Designing an antibody against a Mesorhizobium DUF982 protein

One lysine stands out on this DUF982 domain-containing protein from Mesorhizobium: the starting antibody Fv surrounds it with acidic side chains and a phenylalanine. All structures here are modelled, and whether a swap strengthens, weakens or maintains binding is computed rather than measured.

Target: MRDEQFDVPVTIESERTGRRLSVTRTVQAASLLVDKWPNEKRGPKYRAALKAMMDAMEQRRAVGTARRAFTAAAKEAHVFVREGRR

Starting design: VH: QVQLQQSGAELVRPGTSVKVSCKASGYTFTDYKMQWIKQRPGQGLEWIGVILPEYGYTDYNANFKGKATLTADKSSSIVYMQLSSLTSDDSAVYFCARDALYLQIPADYWGQGTTLTVSS VL: DVVMTQTPLSLPVSLGDQASISCSSSQSLLDVFDDNELHWYLQKPGQSPKLLIYKASNRASGVPDRFSGSGSGTYFTLKISRVEAEDLGVYFCSQGEQRPFTFGGGTKLEIK

In silico complex, binder last:
Amino acid sequence: MRDEQFDVPVTIESERTGRRLSVTRTVQAASLLVDKWPNEKRGPKYRAALKAMMDAMEQRRAVGTARRAFTAAAKEAHVFVREGRR
Amino acid sequence: QVQLQQSGAELVRPGTSVKVSCKASGYTFTDYKMQWIKQRPGQGLEWIGVILPEYGYTDYNANFKGKATLTADKSSSIVYMQLSSLTSDDSAVYFCARDALYLQIPADYWGQGTTLTVSS
Amino acid sequence: DVVMTQTPLSLPVSLGDQASISCSSSQSLLDVFDDNELHWYLQKPGQSPKLLIYKASNRASGVPDRFSGSGSGTYFTLKISRVEAEDLGVYFCSQGEQRPFTFGGGTKLEIK
């Protein structure tokens, strides 16, 4: 499994406290999806992001495609802030 | 009933490799991730890494990169851990532990442990 | 790596006593989804660890209600309201916030 940098950062935010996290790498995104993502937020976009991220780390999918899938999962979970700088 | 049955104790020489197995039963194997943990006598617990059998996803503690390799056989519901280039520091009890992916309950069931002794 | 510090290292008790074990972390264990990724395990002699408390305060299935967990951020406590013989062993805290996941050094709960 290879750790790759996203083409742009994806910023996510805690719903309760507003704490922000900049997600910049495939292994970082995968660990959030695998370890942290709440069960009630695991819809179709989550499942697509998990698969896309795994495929990208195995070099079967473009990193930019996986990053966009992660963005969609973050929107589905209502934690998305932005892609890119500020 | 959930069970994680690990392979038996190993006595091996330095510089060799060993493969420890963890056979899962009583649950849907591909719905859970599997962690591996090392415990040396009188020492704390050390996380080795994780495997997600459905996808073959693995990640490792940096201290075990190049030392440990995790694989899974979905058809038999077995996770394997191979340890290479063994030294006396590798002598320990090794546990597999599953995490409930859907419920986010970490390490809710543990195997019985596999004792590895590396001696010259 | 997140350093987990447990106190005390040894806790002698009489059966029926209340016991309290503390765990602190070098970084906050509160994740971006507002869960504290702090977990408690009991390892009895010759056995594998058993999950007691996950995400700071949730009792695992089959764990008696005399066990309770509390805390947030960097400081956490496990309490046993009345110690029974089956509770003796080594207690570990662990963090699941940041890889590599790490464990406290353990607290041995033993008879005076």

That lysine is K36. Numbering runs sequentially along each chain, with no antibody scheme. Binder residues are marked heavy or light, and unmarked residues belong to the target.

Round 1 swaps light D to Y at position 35, a CDR-L1 site with no lasting target contact. Computed binding goes up sharply, and this becomes the working design. The tyrosine rests against P38 and hydrogen-bonds to E40, probably supplying reach and a donor that aspartate lacks.

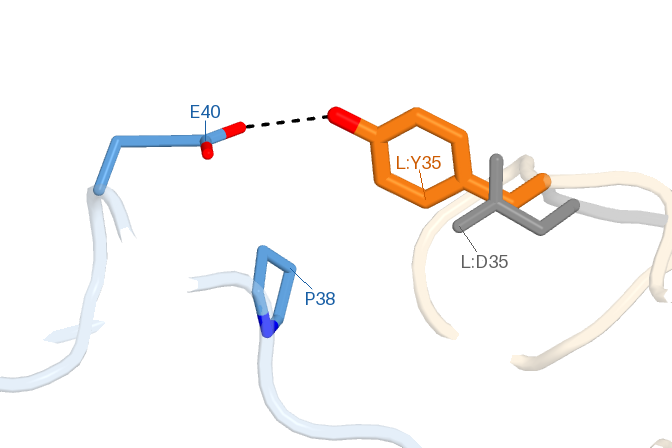
Light D to Y at position 35 beside P38 and E40, with the old side chain gray, the new one orange and target residues blue. Throughout, dashed lines are the polar contacts of just the one model drawn; the description keeps to bonds found in a majority of the models.

Round 2 changes heavy Y to S at position 57, where the CDR-H2 ring lies against M1, M54 and M57. The swap is predicted to destabilize the complex greatly and is dropped. Serine keeps only M1, apparently too small to cover this nonpolar patch.

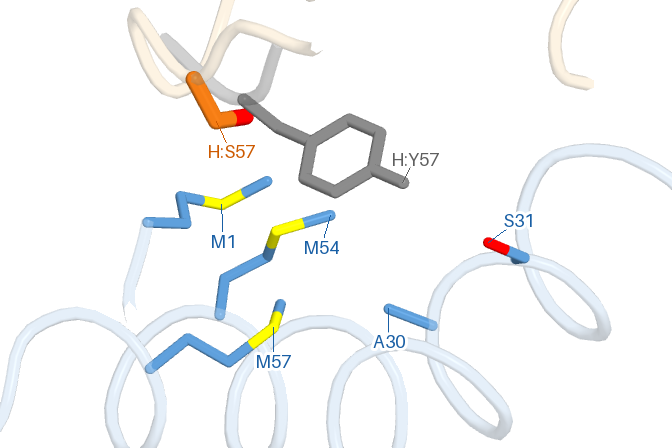
Heavy Y to S at position 57, with target M1, M54 and M57.

Round 3 combines heavy L to I at position 52, heavy G to R at position 56 and light V to S at position 32. The leucine contacts V34, the glycine grazes M1, and the valine meets I12 and E13. The result is far inferior by the score. Isoleucine holds V34, while arginine and serine only skim the target. Lost valine packing may contribute, but no swap is isolated.

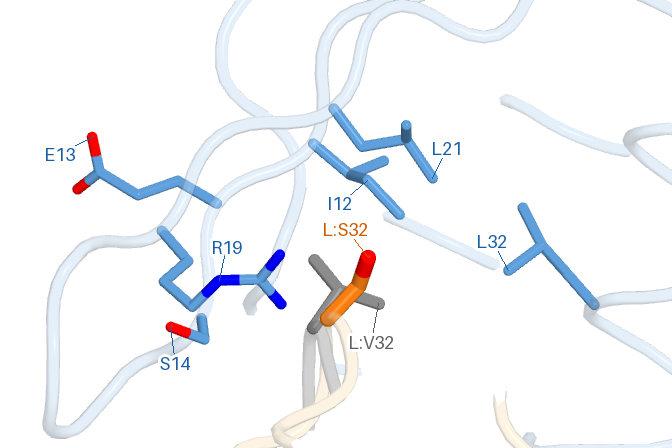
Light V to S at position 32, with target I12, E13, S14 and L21.

Round 4 tries heavy Q to N at position 104 in CDR-H3, where glutamine hydrogen-bonds to the W37 backbone and touches P38 and N39. This is predicted to be harmless, with no gain to keep. The shorter amide loosens those contacts, suggesting they contribute little.

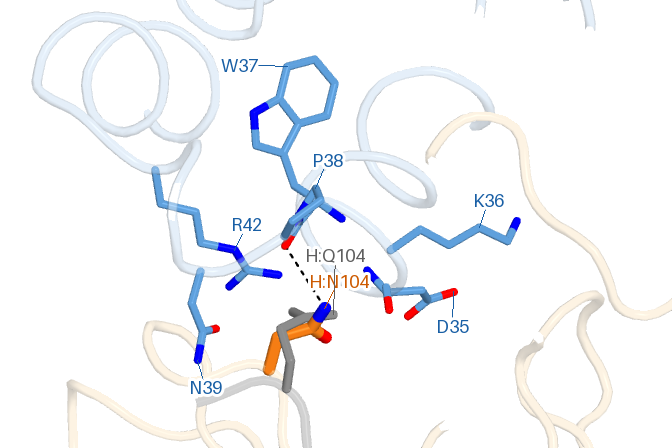
Heavy Q to N at position 104, with target W37, P38 and N39.

Round 5 swaps light F to M at position 33, whose ring sits among K36, W37, P38, K41 and V79. Computed binding goes down steeply. The model cannot place this variant reliably, so its contacts offer no explanation, though a flexible chain may substitute poorly for a broad, rigid ring.

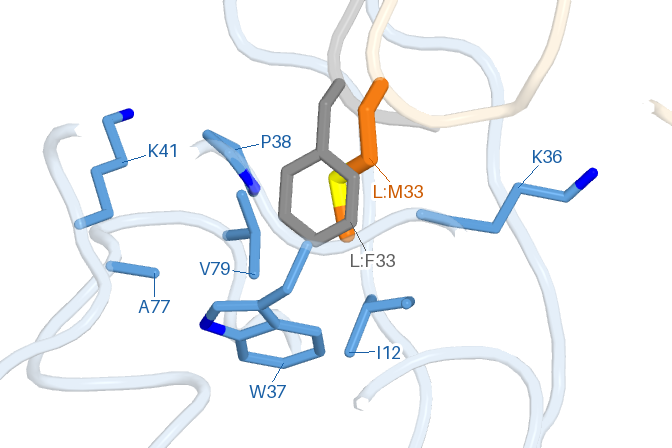
Light F to M at position 33, with target K36, W37, P38 and V79.

Round 6 joins heavy Q to E at position 104, light F to R at position 33 and light Y to I at position 35. All three old residues contact the stretch around P38. The set is predicted to be very harmful. Each replacement makes only glancing contact, and light D34 loses hydrogen bonds to S14 and E15. Removing both rings plausibly unseats CDR-L1, although the effects cannot be separated.

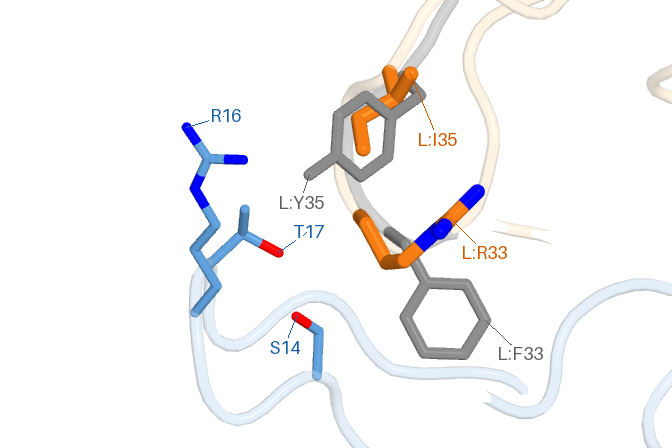
Light F to R at position 33 and Y to I at position 35 near target S14, R16 and T17, with the old binder overlaid on the new pose.

Round 7 changes light E to Q at position 37, which lies against K36. The swap is predicted to stabilize the complex and enters the working design. Glutamine makes the same contact, leaving the gain unexplained. Perhaps, with light D31 and light E97 nearby, another negative charge is unwelcome.

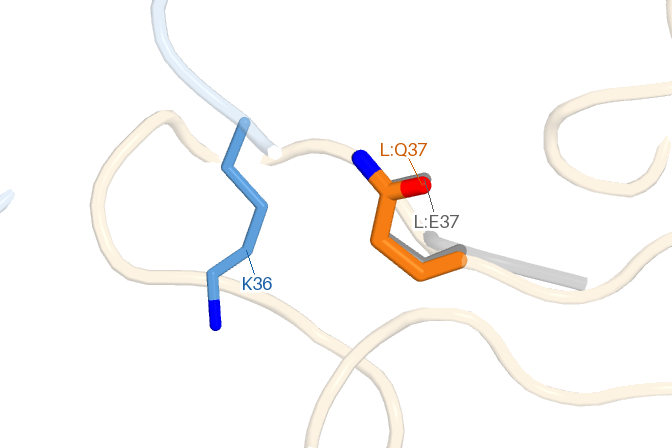
Light E to Q at position 37, with target K36.

Round 8 makes heavy T to V at position 58, light D to Y at position 34 and light E to D at position 97. The threonine brushes M1, the aspartate hydrogen-bonds along S14 to T17, and the glutamate forms a salt bridge with K36. By the score, this is far inferior. Valine has no steady contact and the bridge survives, but tyrosine merely leans on T17. The vanished hydrogen bonds are the likeliest cost among these changes.

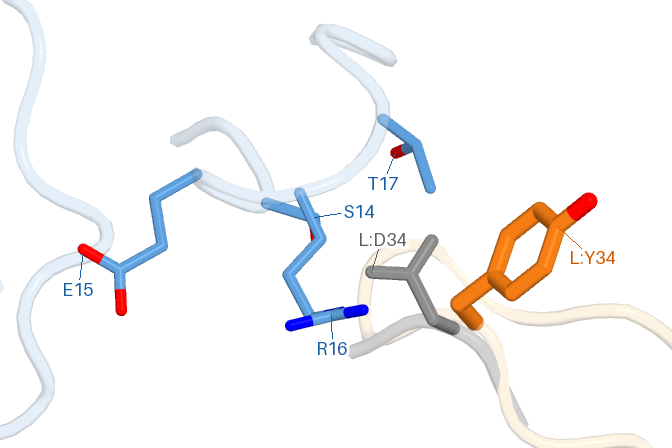
Light D to Y at position 34, with target S14, E15, R16 and T17.

Round 9 swaps heavy Y to D at position 55, which covers L50 and M54. Computed binding goes far down. Aspartate scarcely reaches M54, and a short, charged group is presumably a poor partner for these greasy side chains.

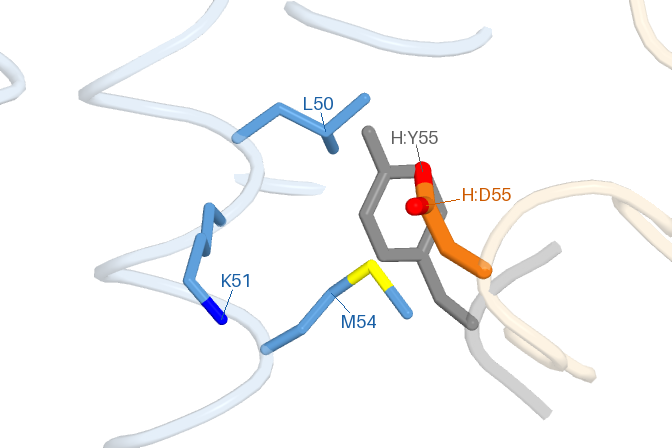
Heavy Y to D at position 55, with target L50, K51 and M54.

Round 10 tries heavy L to M at position 103, which only grazes N39. Computed binding is about level, and leucine stays. Methionine finds no steady partner, so this side chain seems peripheral.

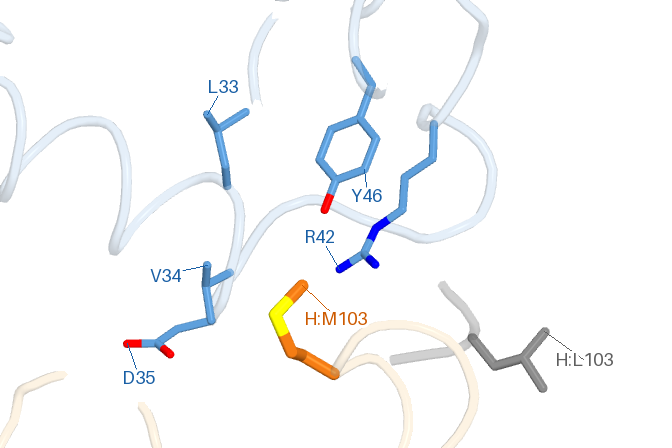
Heavy L to M at position 103 with target V34, D35, R42 and Y46, the old binder overlaid on the new pose.

Round 11 changes light R to E at position 99 in CDR-L3, where arginine touches S31 and pairs with target D35. The reversal is predicted to be harmful. Two negative charges now sit close together, likely turning attraction into repulsion.

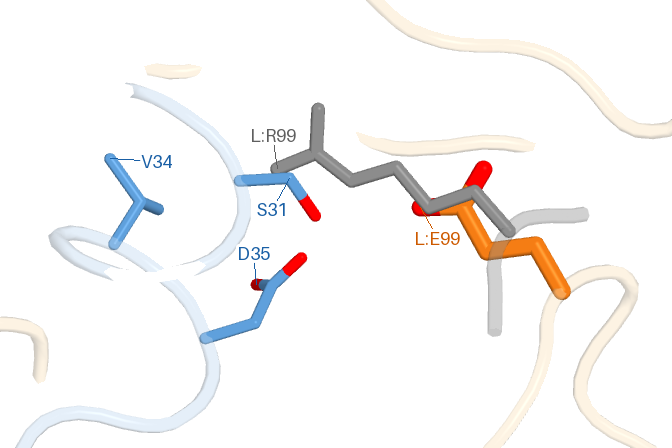
Light R to E at position 99, with target S31, V34 and D35.

Round 12 combines heavy Q to S at position 104, light S to D at position 28 and light L to R at position 30. In the working design the glutamine now only skims the P38 region, while the serine brushes R19 and the leucine rests on it. Together the swaps are predicted to destabilize the complex severely. Heavy S104 remains loose, light D28 has no stable contact, and light R30 meets R19 through a backbone hydrogen bond. Trading leucine packing for a positive charge near R19 is one possible cause.

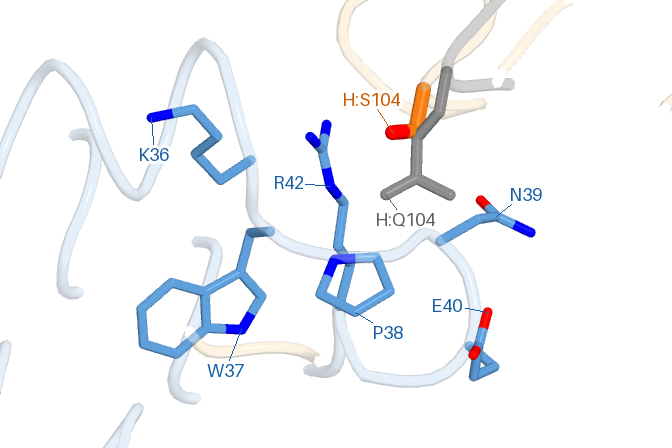
Heavy Q to S at position 104, with target K36, P38, N39 and R42.

Round 13 swaps light D to E at position 34, the aspartate bonded along S14 to T17. Computed binding goes down heavily. Glutamate gains a salt bridge with R16 but loses the hydrogen bonds to S14 and T17. Since the charge is unchanged, this loop seems to need the carboxylate at a precise distance.

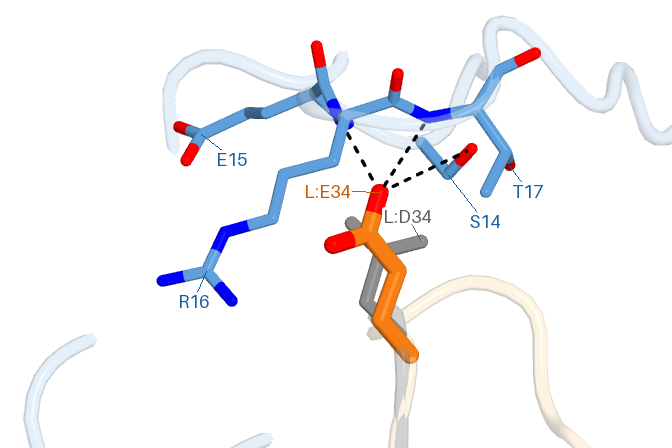
Light D to E at position 34, with target S14, E15, R16 and T17.

Round 14 alters CDR-H3 with heavy Y to F at position 102, Q to K at position 104 and I to E at position 105. The tyrosine and glutamine lightly touch N39 and R42, and the isoleucine has no regular partner. The trio is superior by the score and is carried forward. Phenylalanine settles against Y46, R47 and L50, lysine lies on E40, and glutamate grazes N39. Heavy L101 also reaches L50. The added packing may outweigh a lost salt bridge between heavy K33 and target D35, but credit belongs to the set.

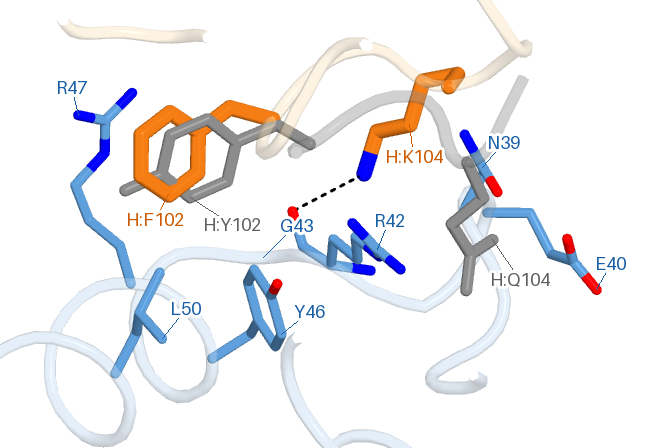
Heavy Y to F at position 102 and Q to K at position 104 with target E40, Y46, R47 and L50, the old binder overlaid on the new pose.

Round 15 tries heavy E to Y at position 105, at the edge of N39. Computed binding goes down, so glutamate remains. Tyrosine makes no lasting contact, and heavy L101 and heavy F102 both leave L50, suggesting an indirect effect on the loop's shape.

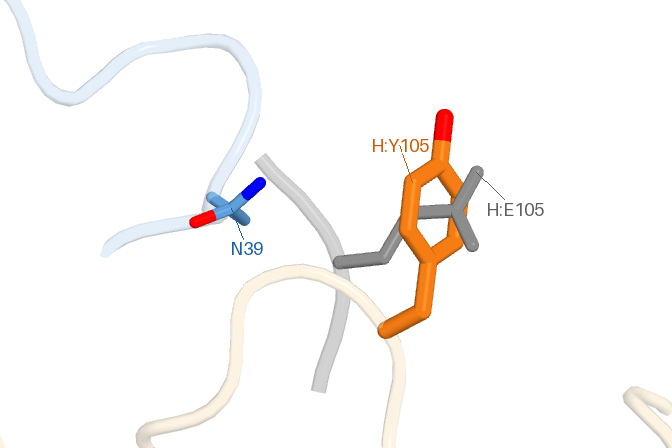
Heavy E to Y at position 105, with target N39.

Round 16 joins heavy E to P at position 105, light V to F at position 32 and light F to H at position 101. The glutamate brushes N39, the valine contacts I12 and L21 while pairing backbones with S14, and the old phenylalanine rests on target D35. The combination is predicted to be strongly harmful. Light F32 touches more residues but loses the backbone bond, histidine hardly meets target D35, and proline has no steady partner. Either crowding or altered loop shape could be responsible.

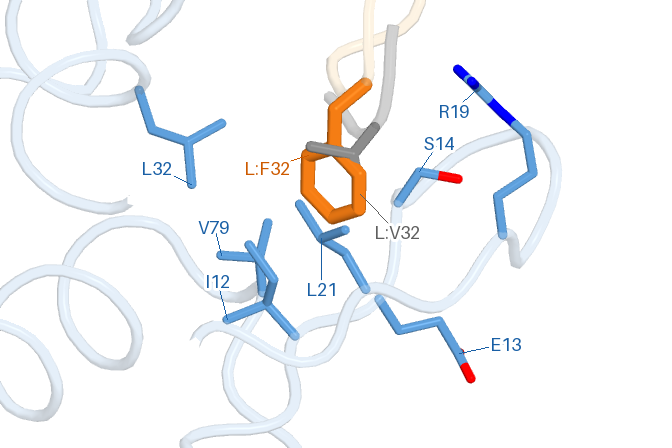
Light V to F at position 32, with target I12, S14, L21 and V79.

Round 17 makes heavy E to L at position 105, light V to Y at position 32 and light G to D at position 96. The glutamate and valine start as before, and the glycine skims K36. A large destabilization is predicted. Leucine and aspartate remain marginal contacts, while tyrosine keeps L21 but loses I12 and the S14 bond. Bulk at light position 32 is again a suspect, though not isolated.

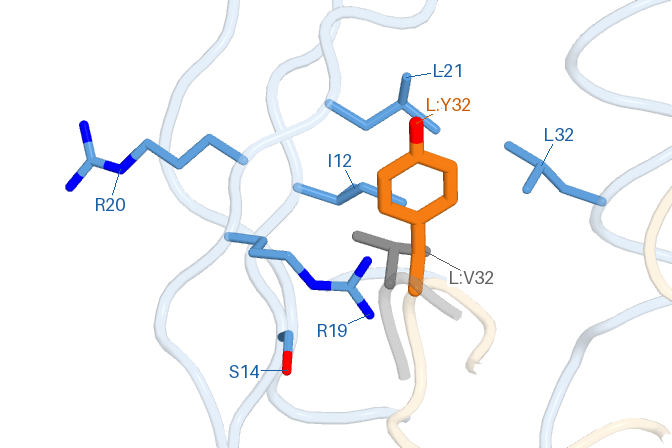
Light V to Y at position 32, with target I12, S14, R19 and L21.

Round 18 swaps only light V to T at position 32, beside I12, S14 and L21. Computed binding is essentially unchanged, and valine is retained. Threonine preserves the I12 contact and the S14 backbone bond, probably because it shares valine's small, branched shape.

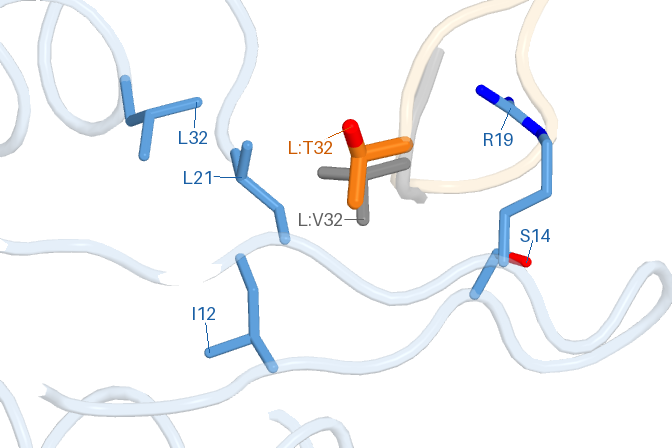
Light V to T at position 32, with target I12, S14 and L21.

The best design overall comes from round 14 and carries light Y35, light Q37, heavy F102, heavy K104 and heavy E105. It is far superior to the start by the score, and its interface is predicted with confidence.

Final design: VH: QVQLQQSGAELVRPGTSVKVSCKASGYTFTDYKMQWIKQRPGQGLEWIGVILPEYGYTDYNANFKGKATLTADKSSSIVYMQLSSLTSDDSAVYFCARDALFLKEPADYWGQGTTLTVSS VL: DVVMTQTPLSLPVSLGDQASISCSSSQSLLDVFDYNQLHWYLQKPGQSPKLLIYKASNRASGVPDRFSGSGSGTYFTLKISRVEAEDLGVYFCSQGEQRPFTFGGGTKLEIK

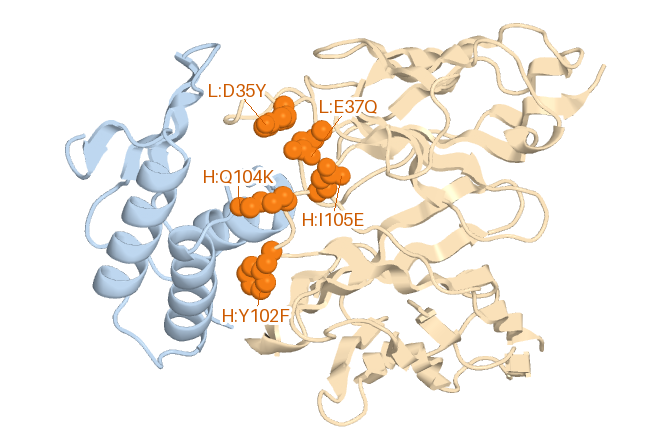
The whole final complex, with the target pale blue, the binder pale orange and side chains that differ from the start as orange spheres.

Against this target, the predictions favor aromatic rings on nonpolar patches: heavy Y55 and heavy Y57 over L50 and the methionines, light F33 among W37, P38 and V79, and light Y35 on P38 with a hydrogen bond to E40. They favor a short acid at light position 34 for the S14 to T17 loop, arginine at light position 99 for target D35, and neutral glutamine at light position 37 beside K36, which keeps its salt bridge with light E97. Light position 32 appears to suit a small, branched residue, and heavy F102, K104 and E105 are supported as a group. They disfavor stripping the interface rings, lengthening light D34, facing target D35 with an acid at light position 99, putting tyrosine at heavy position 105 and, less certainly, adding bulk at light position 32.